The target is phosphoglycerate dehydrogenase from Bifidobacterium moukalabense.

Target sequence (possibly a single domain): MNNVLSIAWKLEWLQVHGYVREINGEQTLSTKALSLISKVPVVRLRLAVAKGMLEEGNTFHIPEDMLRDMRRGIKELQAKYNTTSMIEILYAEATK

Starting nanobody, numbered sequentially along the chain: QVQLQESGGGLVQAGGSLRLSCAASRSIDDFYEINWYRQPPGMQRELVATILPLFLKGYADSVKGRFTISRDRARNTVYLQMNSLKPEDTGVYYCNAGELDPSSDDDYDYWGQGTQVTVSS

All structures are predictions, and each mutation's effect on binding is likewise computed, not measured.

## Trial 1: Phe55His, Asp101Tyr

Mutating the binder with Phe55His and Asp101Tyr gives a variant that ranks far lower than the starting design, which remains the reference (the best design so far). Phe55, in CDR2, lies against target strand residues Val20, Gln27, Thr28 and Leu29, whereas Asp101, in CDR3, only grazes target Lys75. The variant cannot be placed reliably on the target. A smaller, more polar histidine may cover the strand surface poorly, but its effect cannot be separated from that of the tyrosine.

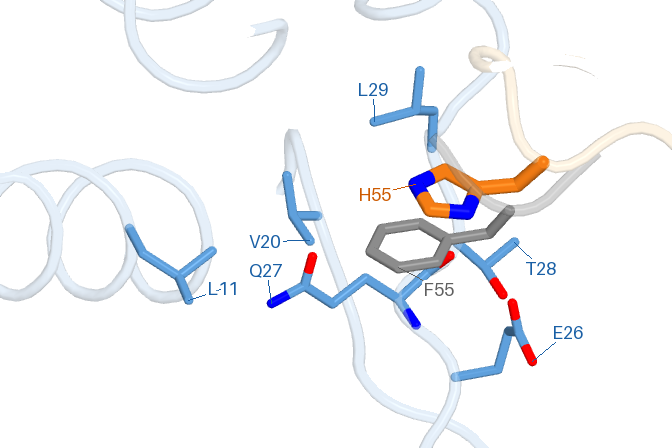
Phe55His near target Val20, Gln27, Thr28 and Leu29, with the old side chain gray, the new one orange and target residues blue. In every panel, a dashed line is a polar contact in that particular model; the text goes by what most predictions agree on, which may be fewer bonds.

## Trial 2: Leu54Glu, Leu56Phe

With Leu54Glu and Leu56Phe in CDR2, the design ranks far lower, and neither mutation is kept. Binder Leu54 sits among target Leu29, Ile37, Met86 and Leu90, while binder Leu56 meets target Leu34 and Thr59. No dependable complex is predicted after the change. Burying a carboxylate among hydrocarbon side chains is a likely cost, and the bulkier phenylalanine may add to it.

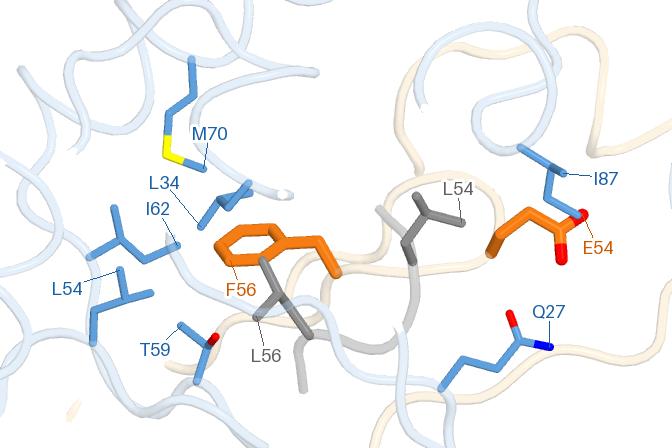
Leu54Glu and Leu56Phe with target Gln27, Leu34, Thr59 and Ile87.

## Trial 3: Asp29Leu, Asp30Thr, Asp105Tyr

The combination of Asp29Leu, Asp30Thr and Asp105Tyr ranks far lower and is discarded. In the reference, both CDR1 aspartates brush the target loop at Thr84 and Ser85, and Asp105 in CDR3 just reaches target Lys75. Such marginal contacts do not explain why the variant has no reliable binding mode.

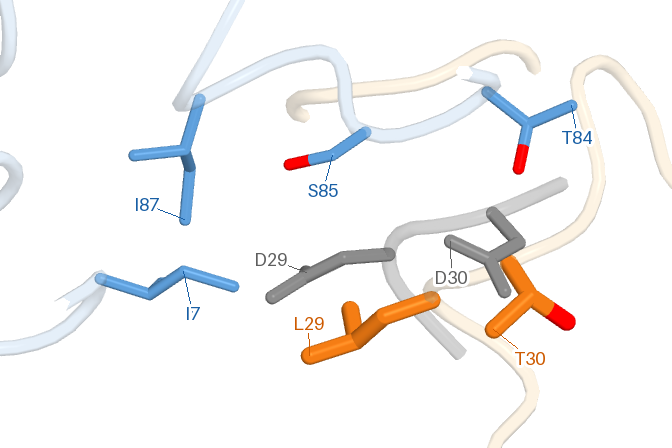
Asp29Leu and Asp30Thr beside target Ile7, Thr84, Ser85 and Ile87.

## Trial 4: Leu54Lys

Leu54Lys alone ranks far lower, so the reference stands. It replaces the leucine nestled against target Leu29, Ile37, Met86 and Leu90, and the binder's placement becomes uncertain. This single mutation shows that position 54 is sensitive in itself. The probable reason is that a charged group must shed water to enter this nonpolar patch and receives little in return.

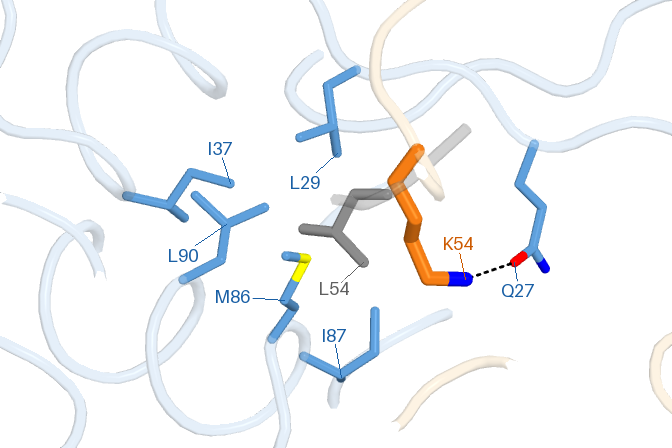
Leu54Lys among target Leu29, Ile37, Met86 and Leu90.

## Trial 5: Asp29Tyr, Pro102Met, Ser104Val

Together, Asp29Tyr, Pro102Met and Ser104Val rank far lower and are dropped. In CDR3 of the reference, Pro102 rests on target helix residues Lys75 and Gln78, and the Ser104 backbone hydrogen-bonds to that lysine. Binder Asp29 makes only glancing contacts. The variant yields no trustworthy arrangement. Losing proline may loosen CDR3, or tyrosine may crowd the CDR1 edge of the interface.

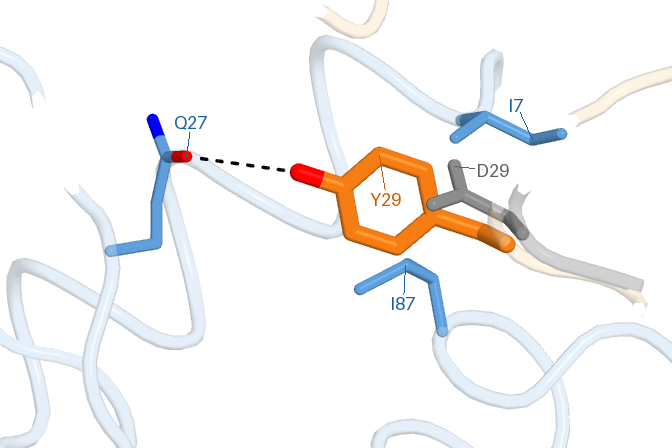
Asp29Tyr with target Ile7, Gln27 and Ile87.

## Trial 6: Tyr32Phe, Lys57Thr, Glu99Leu

The variant carrying Tyr32Phe, Lys57Thr and Glu99Leu ranks higher and becomes the reference. In CDR2, Lys57 forms a salt bridge with target Glu26 and pairs its backbone with target Asn58 and Thr59. Thr57 gives up the salt bridge, but extends the pairing to target Gly57 and hydrogen-bonds to target Glu56. Threonine favors an extended backbone, which may suit this pairing.

In CDR1, Phe32 retains the tyrosine's packing against target Arg71 and Ile74. Position 99 in CDR3 has no lasting contact before or after. Elsewhere, binder Asp29 gains a backbone hydrogen bond with target Met86 and contact with target Ile87. The local changes are clearest at position 57, but no mutation can be credited individually.

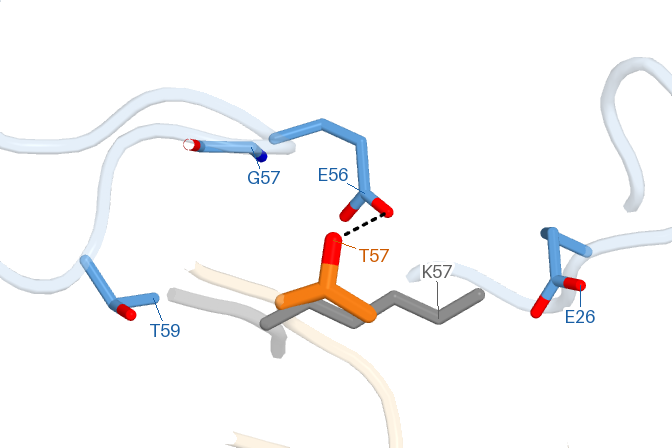
Lys57Thr beside target Glu26, Glu56, Gly57 and Thr59.

## Trial 7: Thr50Ser, Gly98Leu

After Thr50Ser and Gly98Leu the design ranks higher, and both are carried forward. Ser50 in CDR2 skims target Thr59 and Phe60, much as threonine does. In CDR3, Leu98 just reaches target Arg71, where glycine has no persistent contact, and the backbone of binder Asp101 gains a hydrogen bond to target Lys75. Replacing a flexible glycine may steady CDR3, although the direct contacts explain little and either mutation could be responsible.

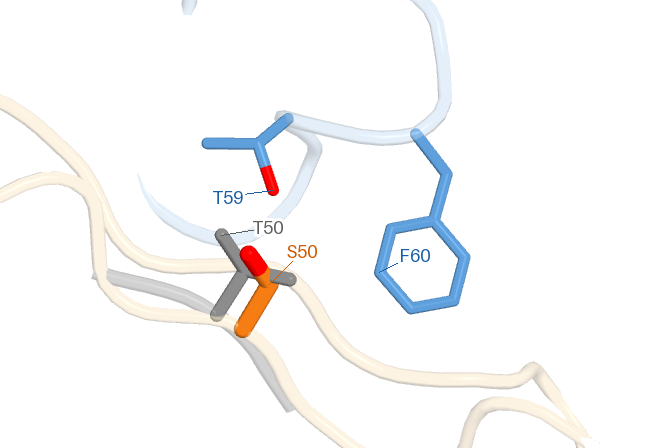
Thr50Ser next to target Thr59 and Phe60.

## Trial 8: Leu54Tyr, Leu56Lys

Leu54Tyr with Leu56Lys ranks far lower, leaving the reference unchanged. Binder Leu54 now contacts target Leu29 and Ile87 and shares a backbone hydrogen bond with the former. Tyrosine preserves these and adds target Gln27. Binder Leu56 lies along target Leu54, Glu55, Glu56 and Thr59; lysine loses the last two while hydrogen-bonding to the Glu55 backbone.

Farther away, CDR1 loses the hydrogen bond from binder Arg26 to target Thr84 and the contacts of binder Asp29 with target Met86 and Ile87. Accommodating larger side chains in CDR2 may therefore come at the expense of the neighboring loop.

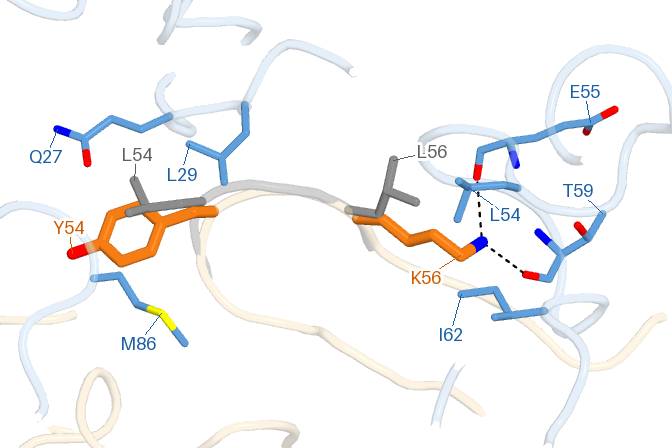
Leu54Tyr and Leu56Lys with target Gln27, Leu29, Leu54, Glu55 and Thr59.

## Trial 9: Leu54Asn, Leu100Tyr

Introducing Leu54Asn and Leu100Tyr makes the design rank far lower, and both leucines stay. Binder Leu54 touches target Leu29 and Ile87, while Leu100 in CDR3 fits against target helix residues Arg71, Ile74 and Lys75. The variant's position on the target is unresolved. Asparagine is plausibly too polar for the first site, and tyrosine may be too large for the second.

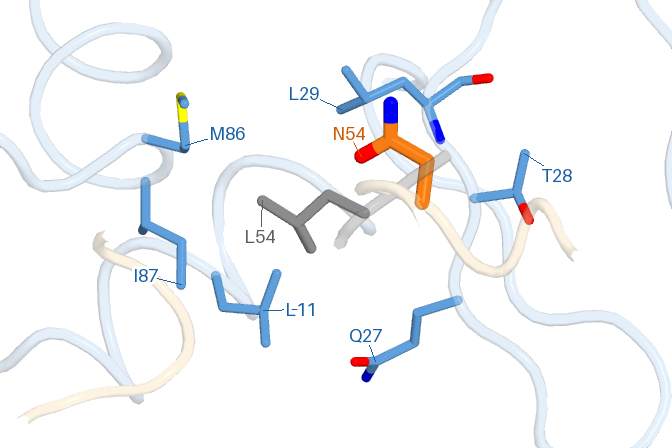
Leu54Asn, overlaid on the earlier design's pose, with target Gln27, Leu29, Met86 and Ile87.

## Trial 10: Leu56Ala

On its own, Leu56Ala ranks lower and is not retained. Leucine reaches target Leu54, Glu55, Glu56 and Thr59, whereas alanine holds no stable contact. Hydrogen bonds also disappear from binder Asp30, Phe55 and Thr57 to target Thr84, Thr28 and Glu56, respectively. The leucine thus seems both to supply packing and to help position other parts of the interface.

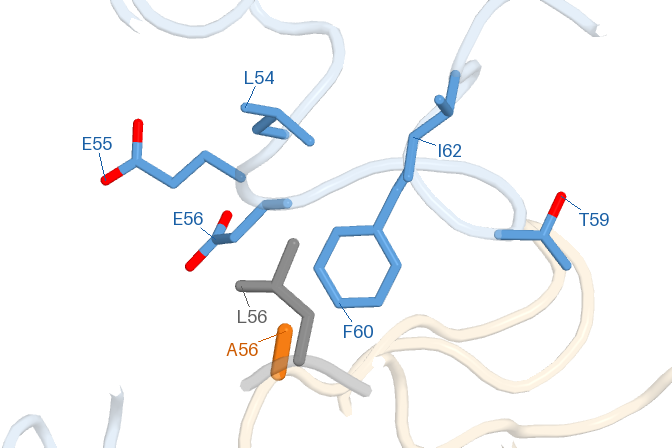
Leu56Ala near target Leu54, Glu55, Glu56 and Thr59.

## Trial 11: Leu54Gln, Leu98Gln

The pair Leu54Gln and Leu98Gln ranks far lower and is set aside. Gln54 loses the leucine's packing and backbone bond with target Leu29, and only brushes target Met86 and Ile87. Nearby, binder Leu56 parts from target Leu54 and Glu55, and binder Thr57 loses its hydrogen bond to target Glu56. Gln98 turns a faint contact with target Arg71 into a hydrogen bond, which apparently cannot offset the loosening of CDR2.

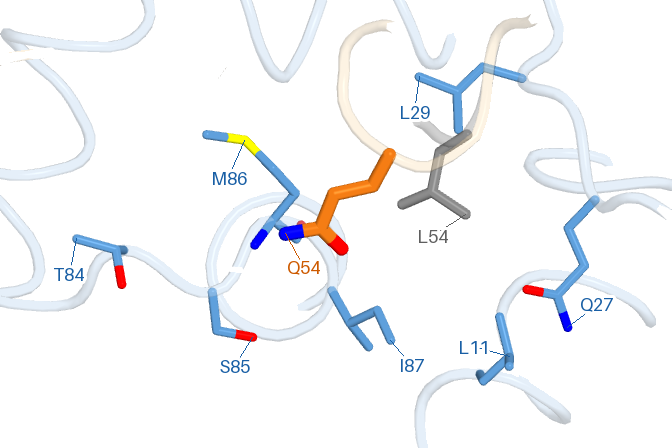
Leu54Gln with target Leu29, Met86 and Ile87.

## Trial 12: Phe32Gly, Asp101Trp

Phe32Gly combined with Asp101Trp ranks far lower, and the reference holds. Binder Phe32 spans target helix residues Leu67, Met70, Arg71 and Ile74, while binder Asp101 bonds to target Lys75 through its backbone. No credible complex emerges for the variant. Glycine removes the entire ring from the helix face, a likely penalty, though the bulky tryptophan could also disturb CDR3.

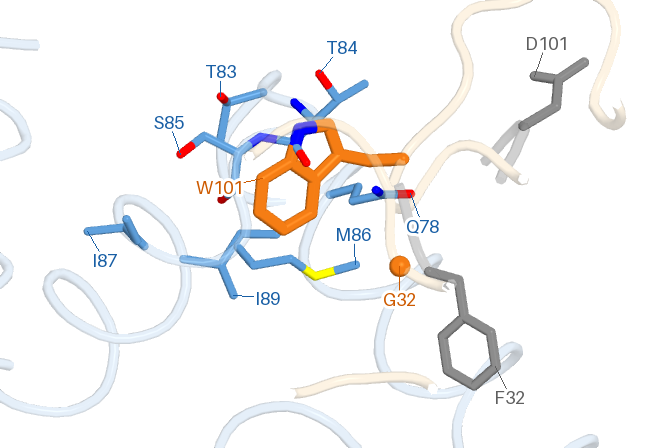
Phe32Gly and Asp101Trp, superposed on the earlier design's pose, with target Gln78, Thr84, Met86 and Ile87.

## Trial 13: Asp30Lys

The charge reversal Asp30Lys ranks far lower, so aspartate is kept. Asp30 touches and hydrogen-bonds to target Thr84, whereas lysine finds no steady partner. The binder shifts, and its Arg26 and Asp29 lose their links to target Thr84, Met86 and Ile87. A new salt bridge from binder Glu33 to target Arg71 and contact between binder Phe55 and target Gln27 do not compensate. A short hydrogen-bond acceptor at position 30 appears to help anchor CDR1.

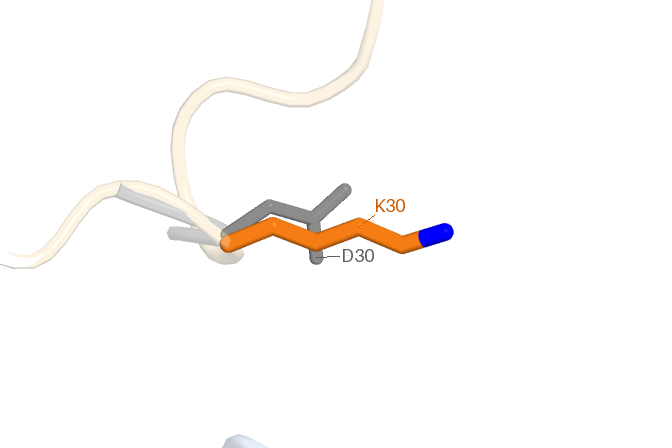
Asp30Lys, with the old binder laid onto the new pose and no target residue near enough to draw.

## Trial 14: Leu54Glu, Thr57Arg

A variant with Leu54Glu and Thr57Arg ranks far lower and is rejected. Glu54 lies against target Met86 and Ile87 but loses the leucine's hold on target Leu29. Arg57 reaches target Glu26 and Gln27 and keeps its pairing with target Thr59, while the threonine's bonds to target Glu56, Gly57 and Asn58 vanish. The binder moves, again gaining the Glu33 salt bridge and losing contacts made by its Arg26 and Asp29. Either new charge could be drawing CDR2 out of register.

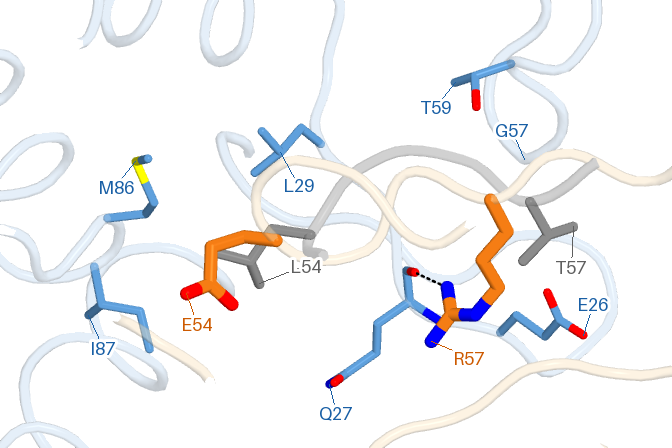
Leu54Glu and Thr57Arg with target Glu26, Gln27, Leu29, Thr59, Met86 and Ile87.

## Trial 15: Leu100Glu

With Leu100Glu as its only mutation, the design ranks far lower and is not adopted. Leucine covers target Arg71, Ile74 and Lys75, but glutamate retains only Lys75. The binder shifts, with the same CDR1 losses as in trial 14. Although the arginine and lysine might seem to invite an acid, this site appears to prefer nonpolar packing against their aliphatic stems and the isoleucine between them.

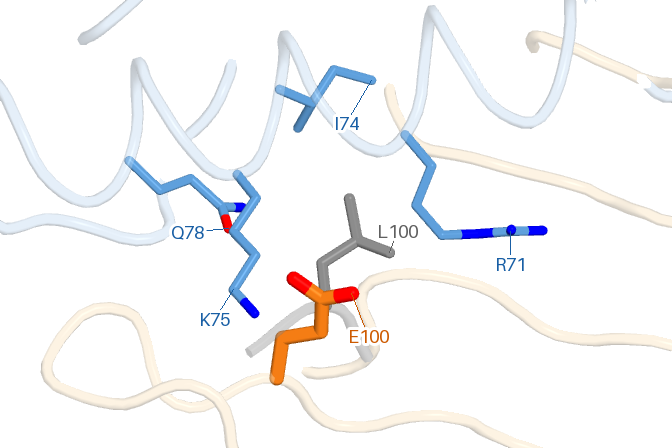
Leu100Glu against target Arg71, Ile74, Lys75 and Gln78.

## Trial 16: Leu52Met, Leu54Ser

Leu52Met plus Leu54Ser ranks lower, and neither is carried forward. In CDR2, Met52 contacts target Thr59 just as leucine does. Ser54 keeps the packing and backbone bond with target Leu29 but no longer reaches target Ile87, while binder Phe55 gains contact with target Thr28. Reduced nonpolar surface may explain the decline. The preserved local geometry and small size of serine may be why it is milder than in the other trials involving position 54.

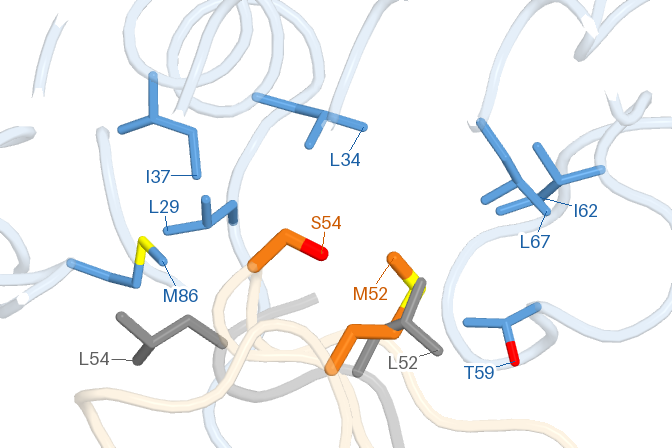
Leu52Met and Leu54Ser with target Leu29, Ile37, Thr59 and Met86.

## Trial 17: Leu56Arg, Asp101Tyr

The design bearing Leu56Arg and Asp101Tyr ranks far lower, and the reference is retained. Binder Leu56 lies beside target Leu54, Glu55, Glu56 and Thr59, and the backbone of binder Asp101 bonds to target Lys75. Despite the nearby glutamates, the arginine variant has no well-defined placement. Position 56 may need nonpolar packing more than charge pairing, but the tyrosine could equally be at fault.

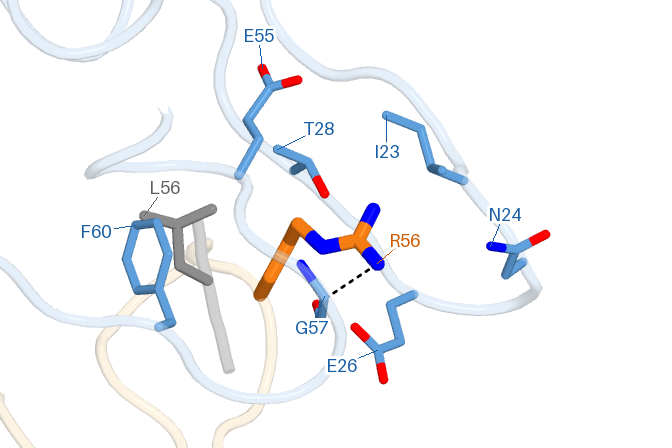
Leu56Arg with target Glu26, Thr28, Glu55, Gly57 and Phe60.

## Trial 18: Pro53Leu

Pro53Leu ranks far higher and gives the new reference. Proline at this CDR2 position makes no sustained contact, whereas leucine reaches both target Leu29 on a strand and target Ile74 on a helix. Binder Phe55 also gains packing against target Leu11, Val20 and Gln27. In exchange, binder Leu54 gives up its packing and backbone bond with target Leu29, and binder Asp29 leaves target Ile87. Leucine probably fills unused hydrophobic space, and release from the proline ring may let the loop settle more closely.

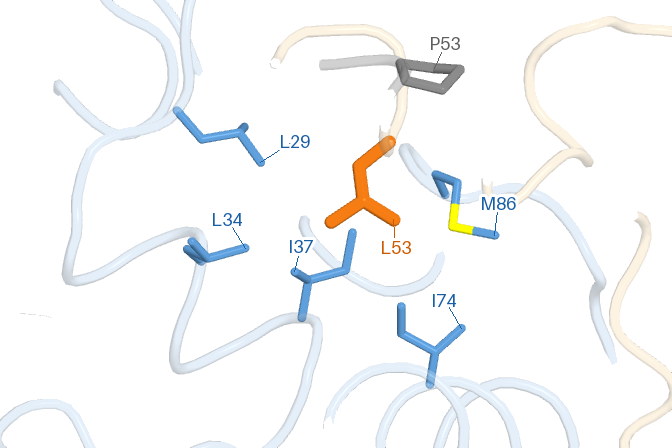
Pro53Leu among target Leu29, Leu34, Ile37, Ile74 and Met86.

## Final design

The trial 18 design is the best overall. It ranks far higher than the start, has a confidently predicted interface, and carries Tyr32Phe, Thr50Ser, Pro53Leu, Lys57Thr, Gly98Leu and Glu99Leu.

Final sequence: QVQLQESGGGLVQAGGSLRLSCAASRSIDDFFEINWYRQPPGMQRELVASILLLFLTGYADSVKGRFTISRDRARNTVYLQMNSLKPEDTGVYYCNALLLDPSSDDDYDYWGQGTQVTVSS

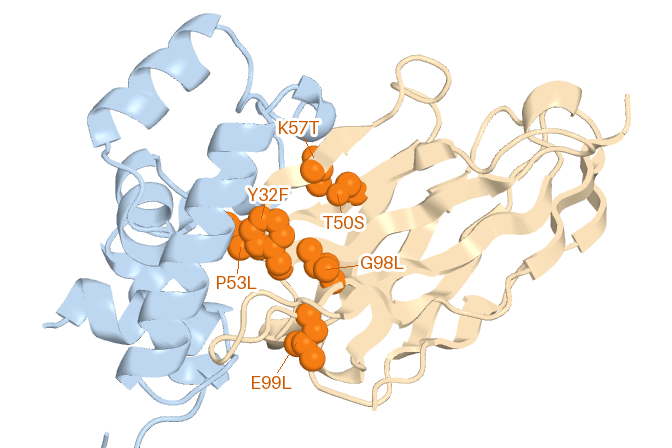
The whole final complex, with the target pale blue, the binder pale orange and side chains that differ from the start as orange spheres.

## What the predictions favor

The predictions favor a hydrophobic CDR2. Binder Leu53 bridges target Leu29 and Ile74, binder Leu54 meets target Ile87, binder Phe55 covers the target strands around Val20 and Gln27, and binder Leu56 rests on target Leu34. Single mutations support leucine at 53, 54 and 56, while the case for Phe55 rests on its contacts and one paired change. Binder residues 57 to 59 then hydrogen-bond along target Gly57 to Thr59, largely through the backbone, an arrangement compatible with threonine at binder position 57.

Against the target helix spanning Leu67 to Ala79, the preferred designs place an aromatic ring at binder position 32, leucine at 100 and proline at 102. Target Lys75 is engaged by the backbone of binder Ser104 and a salt bridge from binder Asp107. In CDR1, aspartate at 30 hydrogen-bonds to target Thr84, alongside bonds from binder Arg26 and Asp29.

The changes to avoid are charged or polar residues at binder position 54, truncation at 56, lysine at 30 and glutamate at 100. Basic residues at 56, glycine at 32 and large aromatics at 101 are also suspect, although they appear only in combinations. A new salt bridge or hydrogen bond does not improve predicted binding in these trials when it comes with the loss of hydrophobic packing or of the CDR1 anchor.